Target, ubiquitinyl hydrolase 1 from flowering plants (possibly a single domain): MLVHYDQTSDILYYEVLDIPLPELQGSKTLKVAFHHATKDEVVVRSITLPKRSTVGDVINDLKTKVELSHPNAELRLLEVFNHKIYRPFDPAITYMQIFPLSEKIENINDHYWTIRAEEIPEEEKNLGPDDRLIHVYHFIKDTAQNPMRILNSFCIIQKIENFGEPFFMVMHEGETLAVIKVRIQKKLQVPHEEFAKWKFAFLFQGRPEYLQDSDIVSGHFQGDGPWQEYLGLEHSDNAHI

Starting design, a 64-residue minibinder: LKLIKMKTFIVYADSSEEAVAKAIPDPEEFIIKSLEEGDYDKIDVNFEEPDYGQYEFYVSLFKN

The site centered on the target strand from Phe154 to Ile160, which paired with the binder's second strand through backbone hydrogen bonds at Ile43, Val45 and Phe47. The binder's helical region covered a hydrophobic patch including Met148 and Ile150, while Lys84, Lys159 and Arg207 offered positive charges. Throughout, residues numbered up to 64 belong to the binder and all higher numbers to the target. All structures and binding outcomes described here were computed, not measured. Each variant was made from, and compared with, the working design, meaning the best one up to that point.

The first variant combined p.Glu17Asp and p.Asp41Phe. Glu17, in the first helix, had rested against Pro147, and Asp41, in the second strand, had grazed Phe154. The predicted effect was negative. No reliable complex emerged, leaving the cause unclear.

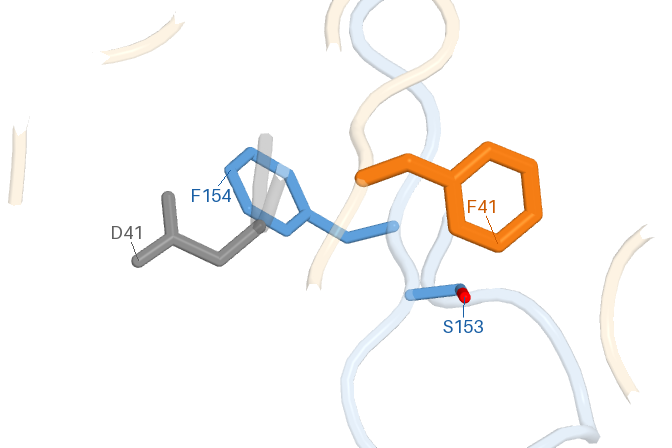
p.Asp41Phe beside Ser153 and Phe154, with the old side chain in gray, the new one in orange and target residues in blue. Each close-up shows one of several predicted models, with close polar atoms joined by dashes; the discussion ignores those that don't recur across predictions.

Next came p.Glu28Arg and p.Glu49Asp. Glu28 of the second helix had lain at the edge of Ile150, while Glu49 of the second strand had formed a salt bridge with Lys159. The pair was predicted to weaken binding greatly, and the binder could not be placed with confidence. Aspartate keeps the charge but is one methylene shorter, so it may have fallen short of the lysine.

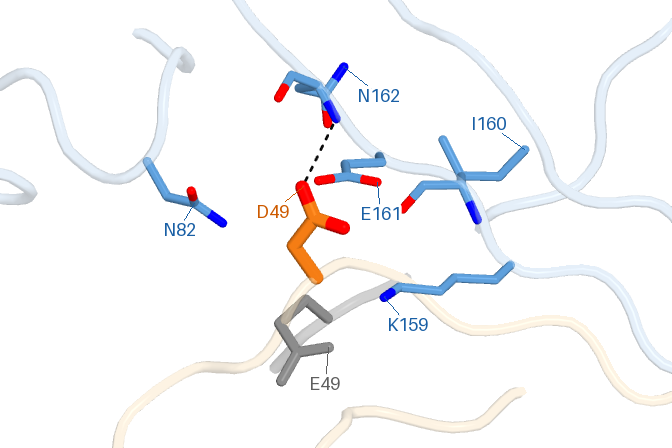
p.Glu49Asp with Asn82 and Lys159 to Asn162.

The mutations p.Glu28Gln and p.Asp44Val removed two acids, one marginally in contact with Ile150 and the other, on the pairing strand, salt-bridged to Arg207. Predicted affinity increased, and this variant became the working design. Gln28 packed against Ile150 and Val44 against Gln158. Asn46 gained a hydrogen bond to Gln158 and Tyr52 one to Glu79, although Asp51 lost its bond to Tyr86 and Lys5 came close to the like-charged Arg207. Valine's preference for strands may have helped offset the lost salt bridge.

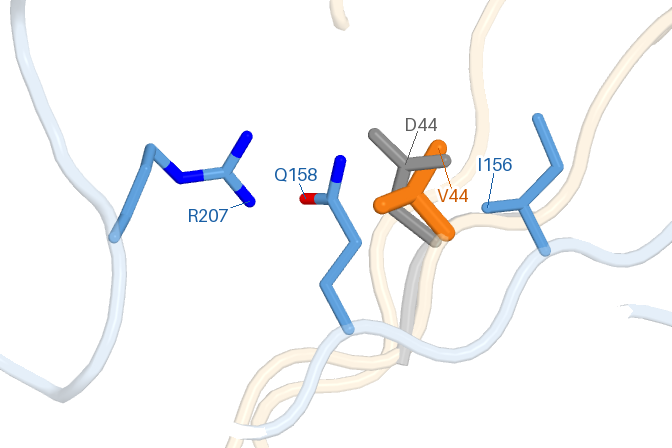
p.Asp44Val with Ile156, Gln158 and Arg207.

Two polar residues of the pairing strand were changed by p.Asn46Phe and p.Glu49Gln. Asn46 had hydrogen-bonded to Gln158 and lain against Gly206 and Arg207; Glu49 had touched Asn82 and bridged to Lys159. This was predicted to be severely damaging, and no trustworthy binding mode was found. Phenylalanine cannot make the side-chain hydrogen bond, nor glutamine the salt bridge, so either loss could have contributed.

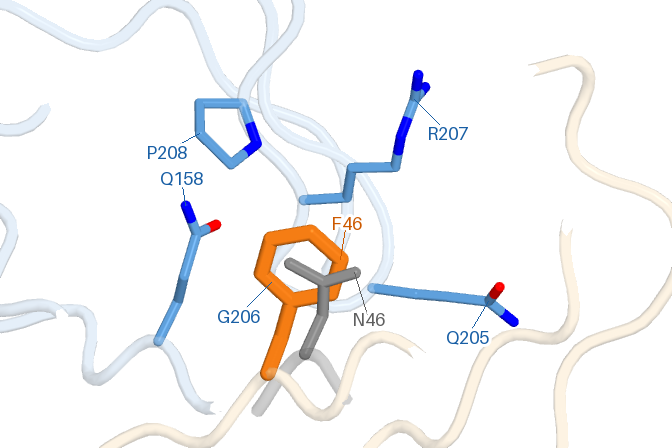
p.Asn46Phe with Gln158 and Gln205 to Pro208.

In the third strand, p.Tyr55Asp and p.Tyr58Glu replaced a ring that skimmed Lys159 and another that lay on Gln205. Predicted affinity decreased sharply, with no dependable placement of the binder. Exchanging two strand-favoring aromatics for acids may have cost both packing and sheet stability.

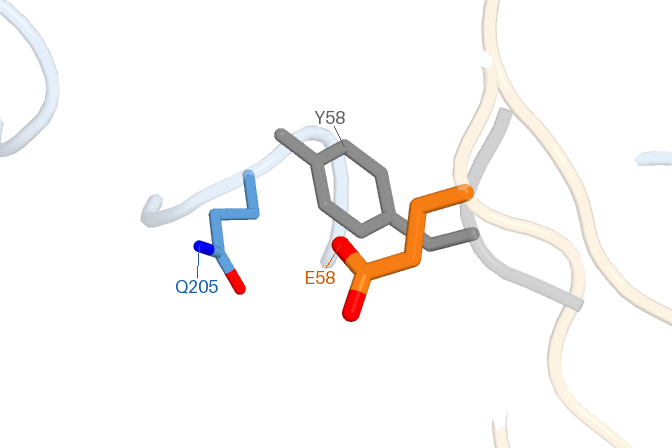
p.Tyr58Glu near Gln205, with the variant laid onto the earlier design's pose.

Another variant joined p.Glu48Val with p.Pro50Ala in the pairing strand. Glu48 had bridged to Lys84, hydrogen-bonded to Tyr230 and contacted Ile160 and Gly206, whereas Pro50 had only brushed Phe81. The predicted effect was strongly positive, and both mutations were carried forward. The binder shifted, with Val48 on Ile160 and the Ala50 backbone hydrogen-bonded to Tyr86. Ser16 bonded to Lys159, Val20 met Gln145, Ile24 met Ile157, and Lys5 moved away from Arg207. Proline lacks an amide hydrogen and restricts the backbone, so its removal plausibly let the strand settle better, though neither mutation was tested alone.

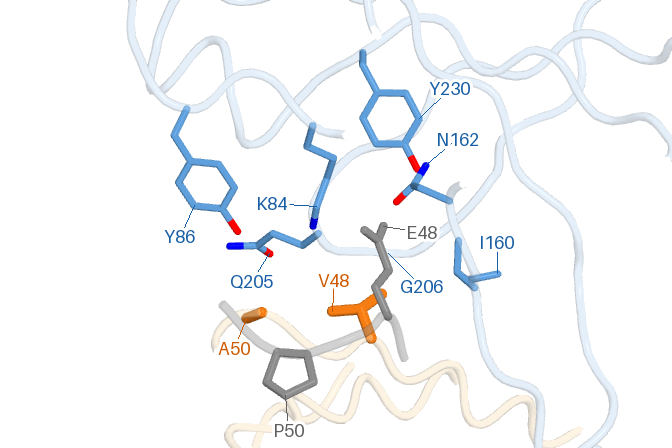
p.Glu48Val and p.Pro50Ala with Lys84, Tyr86, Ile160, Asn162, Gln205, Gly206 and Tyr230.

In the shifted complex, Ile32 of the second helix had no steady target contact, and Val44 only grazed Ile156 and Gln158. Replacing them through p.Ile32Lys and p.Val44Met was predicted to impair binding severely. Lys32 just reached Ile150, Met44 touched no more than valine had, and Val20 left Gln145. These small contact changes did not explain so large a decline.

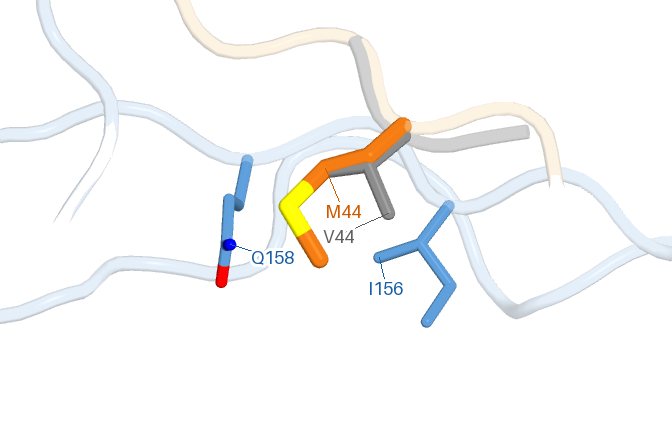
p.Val44Met with Ile156 and Gln158.

The pair p.Gln28Met and p.Tyr52Asp altered a helix residue by then lacking stable contacts and a loop tyrosine resting on Ile108. It was predicted to weaken binding markedly, and the model of the complex was unreliable. A short, charged side chain would probably be a poor partner for that nonpolar neighbor.

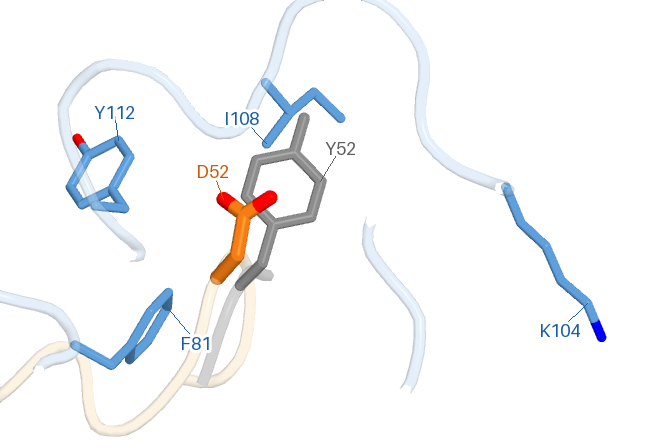
p.Tyr52Asp with Phe81, Lys104, Ile108 and Tyr112.

Within the second helix, p.Pro27Leu and p.Ile31Trp enlarged two residues that packed against Met148, with Ile31 also touching Cys155. Predicted affinity decreased. Leu27 kept Met148 and Gln28 gained it, but Trp31 made only glancing contact with Phe154. Val20 and Ile24 lost their partners, and the Asn46 bond to Gln158 disappeared. The indole may have been too bulky for the space that isoleucine filled.

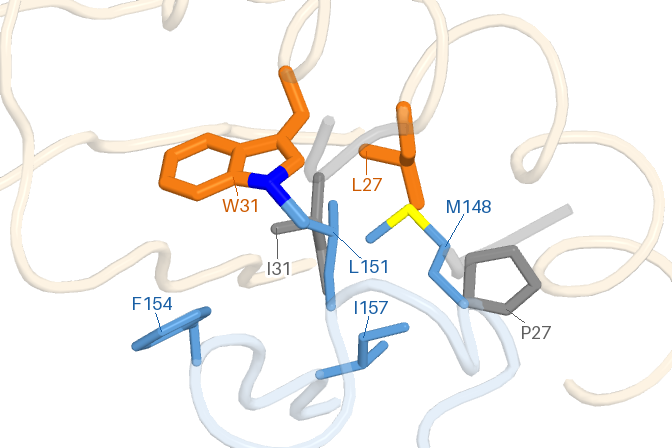
p.Ile31Trp and p.Pro27Leu with Met148, Leu151, Phe154 and Ile157, the old binder laid onto the new pose.

The mutations p.Phe47His and p.Val48Leu fell within the strand pairing. Phe47 had packed along Ile157, Gln158 and Lys159 while its backbone bonded to Gln158 and Ile160; Val48 had rested on Ile160. The predicted effect was strongly negative, and no convincing complex formed. The smaller, more polar histidine would likely cover this stretch less well.

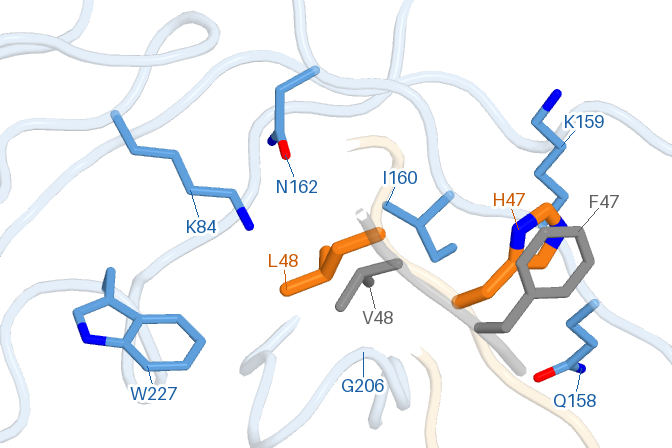
p.Phe47His and p.Val48Leu with Lys84, Gln158 to Ile160, Asn162, Gly206 and Trp227.

With p.Asn46Thr and p.Tyr52Glu, the residues exchanged were the asparagine that bonded to Gln158 and touched Ile160, and the tyrosine on Ile108. The variant was predicted to be highly damaging. Thr46 kept Ile160 but bonded to the Gly206 backbone instead of Gln158, while Glu52 lay against Phe81. Pro27 lost Met148, and Ile24 moved from Ile157 to Pro147. Losing the Gln158 bond and setting an acid against a nonpolar ring may both have mattered.

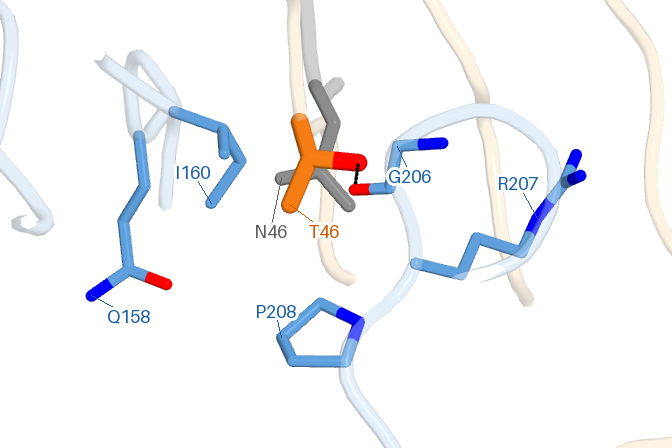
p.Asn46Thr with Gln158, Ile160 and Gly206 to Pro208.

Then p.Leu35Phe, at a second-helix position without lasting contacts, was combined with p.Tyr58Thr, where the ring had covered Gln205 and Gly206. Predicted affinity decreased steeply. Phe35 only brushed Ser153. Thr58 bonded to the Gln205 backbone and touched Arg207, and Glu56 reached Gln205, but these gains may not have replaced a broad aromatic face on the loop.

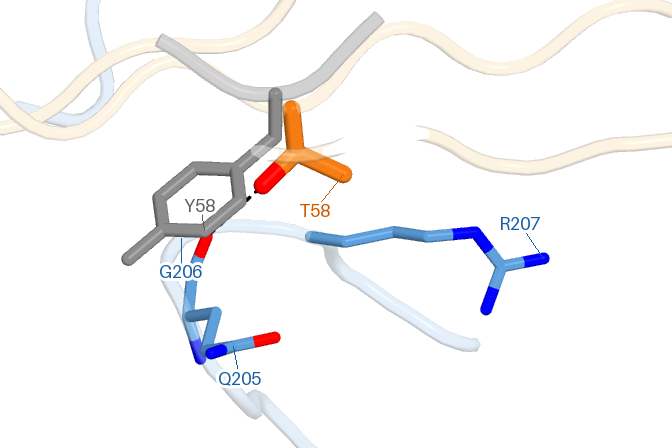
p.Tyr58Thr with Gln205, Gly206 and Arg207.

The following variant carried p.Val48Glu, restoring the original residue where valine touched Ile160, and p.Glu56Asn, at a third-strand position without steady contacts. It was predicted to improve binding and became the working design. Glu48 regained the salt bridge to Lys84, while Asn56 stayed clear of the target. Pro27 replaced Val20 on Gln145, Asn46 packed against Gln158, and Tyr52 lay on Phe81. The salt bridge offered the simplest explanation, which also suggested that the earlier gain had owed more to Ala50 than to Val48.

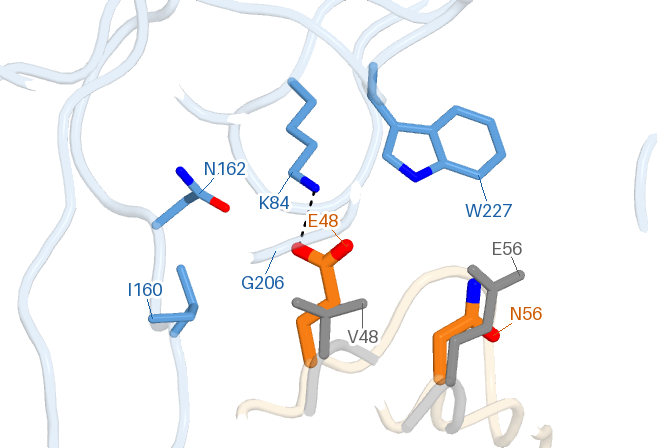
p.Val48Glu and p.Glu56Asn with Lys84, Ile160, Asn162, Gly206 and Trp227.

Two tyrosines were exchanged in p.Tyr52Phe and p.Tyr58Lys, the first from Phe81 and the second from Gln205 and Gly206. The combination was predicted to impair binding greatly. Phe52 nevertheless touched Phe81, Ile105, Ile108 and Trp113, and Lys58 bonded to Gln205 and the Phe204 backbone. Asn46 lost its packing against Gln158 and Ile160. Lys58 also lay against Arg207, so charge repulsion may have compounded the loss of the ring.

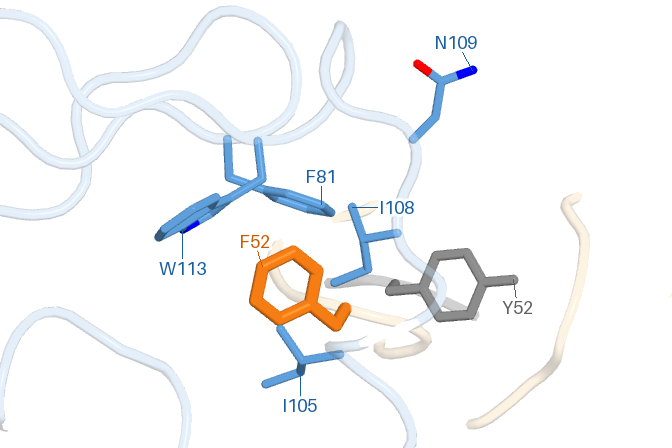
p.Tyr52Phe with Phe81, Ile105, Ile108, Asn109 and Trp113.

Elsewhere, p.Met6Gly removed a first-strand side chain at the fringe of Gln205 and Arg207, and p.Ile31Leu reshaped one packed among Met148, Ile150 and Cys155. The pair was predicted to be tolerated, with little change, and the working design was retained. Leu31 kept those partners and added Arg149 and Phe154, while Gly6 remained peripheral. A similarly sized aliphatic residue thus seemed to suit the patch.

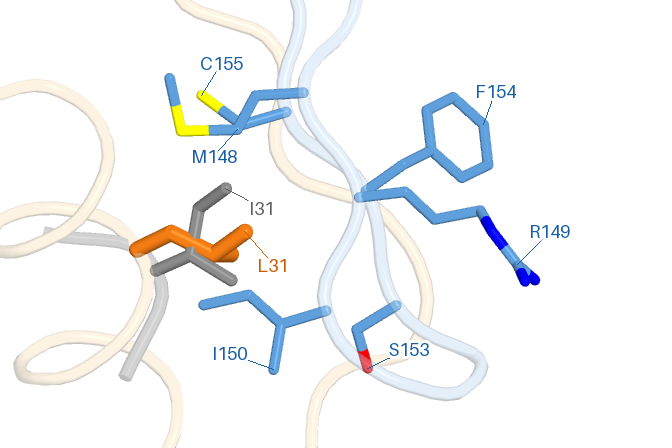
p.Ile31Leu with Met148 to Ile150 and Ser153 to Cys155.

The mutation p.Met6Gln, at that same fringe, accompanied p.Phe47His, where the ring now contacted Ala144 as well as Ile157 to Lys159. The predicted effect was strongly negative. Gln6 touched as little as methionine had. His47 preserved the backbone pairing and added a bond to the Gln158 backbone, but lost Ala144 and Ile157; the Ser16 and Asn46 hydrogen bonds to Lys159 and Gln158 also vanished. Strand pairing apparently needed the support of hydrophobic packing.

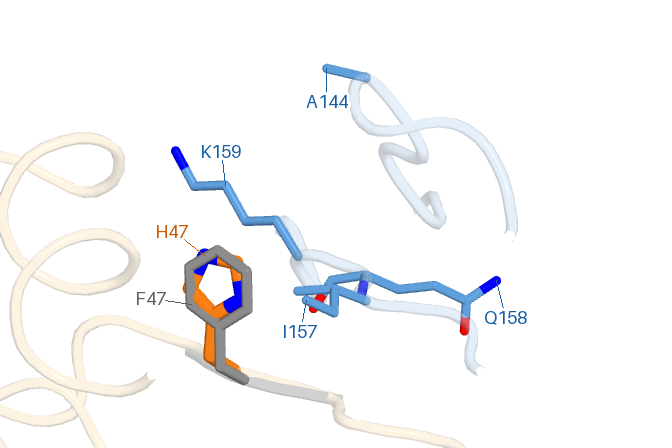
p.Phe47His with Ala144 and Ile157 to Lys159.

The same phenylalanine was replaced in p.Phe47Trp, together with p.Tyr52Lys at the Phe81 contact. These mutations were predicted to weaken binding. Lys52 still touched Phe81, and Trp47 kept the backbone bonds, but it too lost Ala144 and Ile157, while Ser16 and Pro27 released Lys159 and Gln145. Since both a smaller and a larger ring lost the same partners, shape probably mattered along with hydrophobicity.

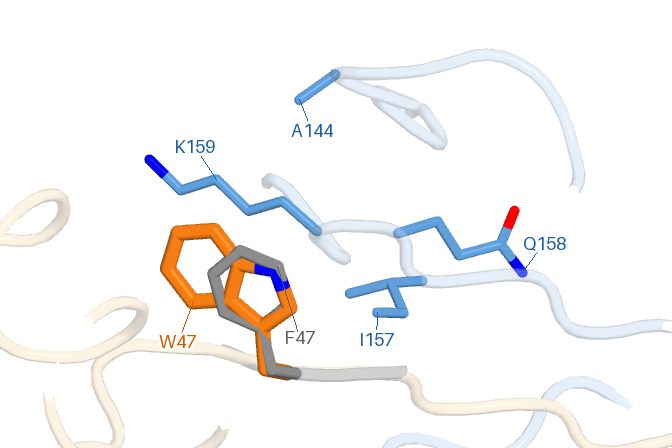
p.Phe47Trp with Ala144 and Ile157 to Lys159.

The best design overall differed from the start by p.Glu28Gln, p.Asp44Val, p.Pro50Ala and p.Glu56Asn. It had a confidently modelled interface and was predicted to bind far better than the starting design.

Final design: LKLIKMKTFIVYADSSEEAVAKAIPDPQEFIIKSLEEGDYDKIVVNFEEADYGQYNFYVSLFKN

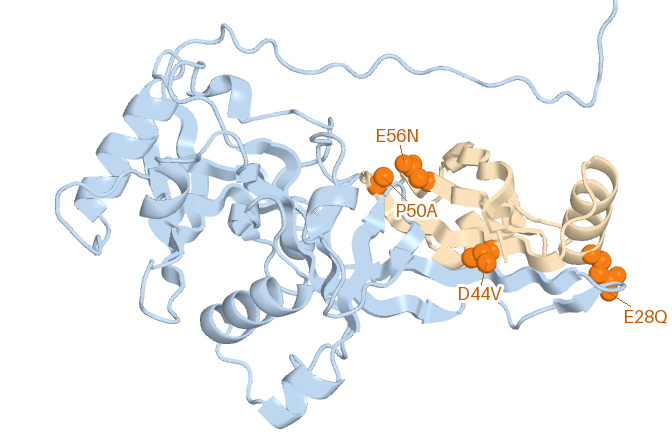
The final complex, with the target in pale blue, the binder in pale orange and side chains differing from the start as orange spheres.

Overall, the predictions favored a strand paired with target Phe154 to Ile160 through binder positions 41, 43, 45 and 47, continuing with alanine rather than proline at 50 near Tyr86. Along it, they preferred valine at 44, asparagine at 46 for Gln158, phenylalanine at 47 for Ala144 and Ile157, and glutamate at 48 for Lys84. Glutamate also fared best at 49, although its salt bridge to Lys159 was absent from the final model. On the flanks, they favored isoleucine or leucine at 31 against Met148, Ile150 and Cys155, and tyrosines at 52 and 58 against Phe81 and the Gln205–Gly206 loop. They disfavored tryptophan at 31, histidine or tryptophan at 47, and charged replacements for either tyrosine, even when new contacts appeared. Because every variant carried two mutations, each single-position preference remained an inference.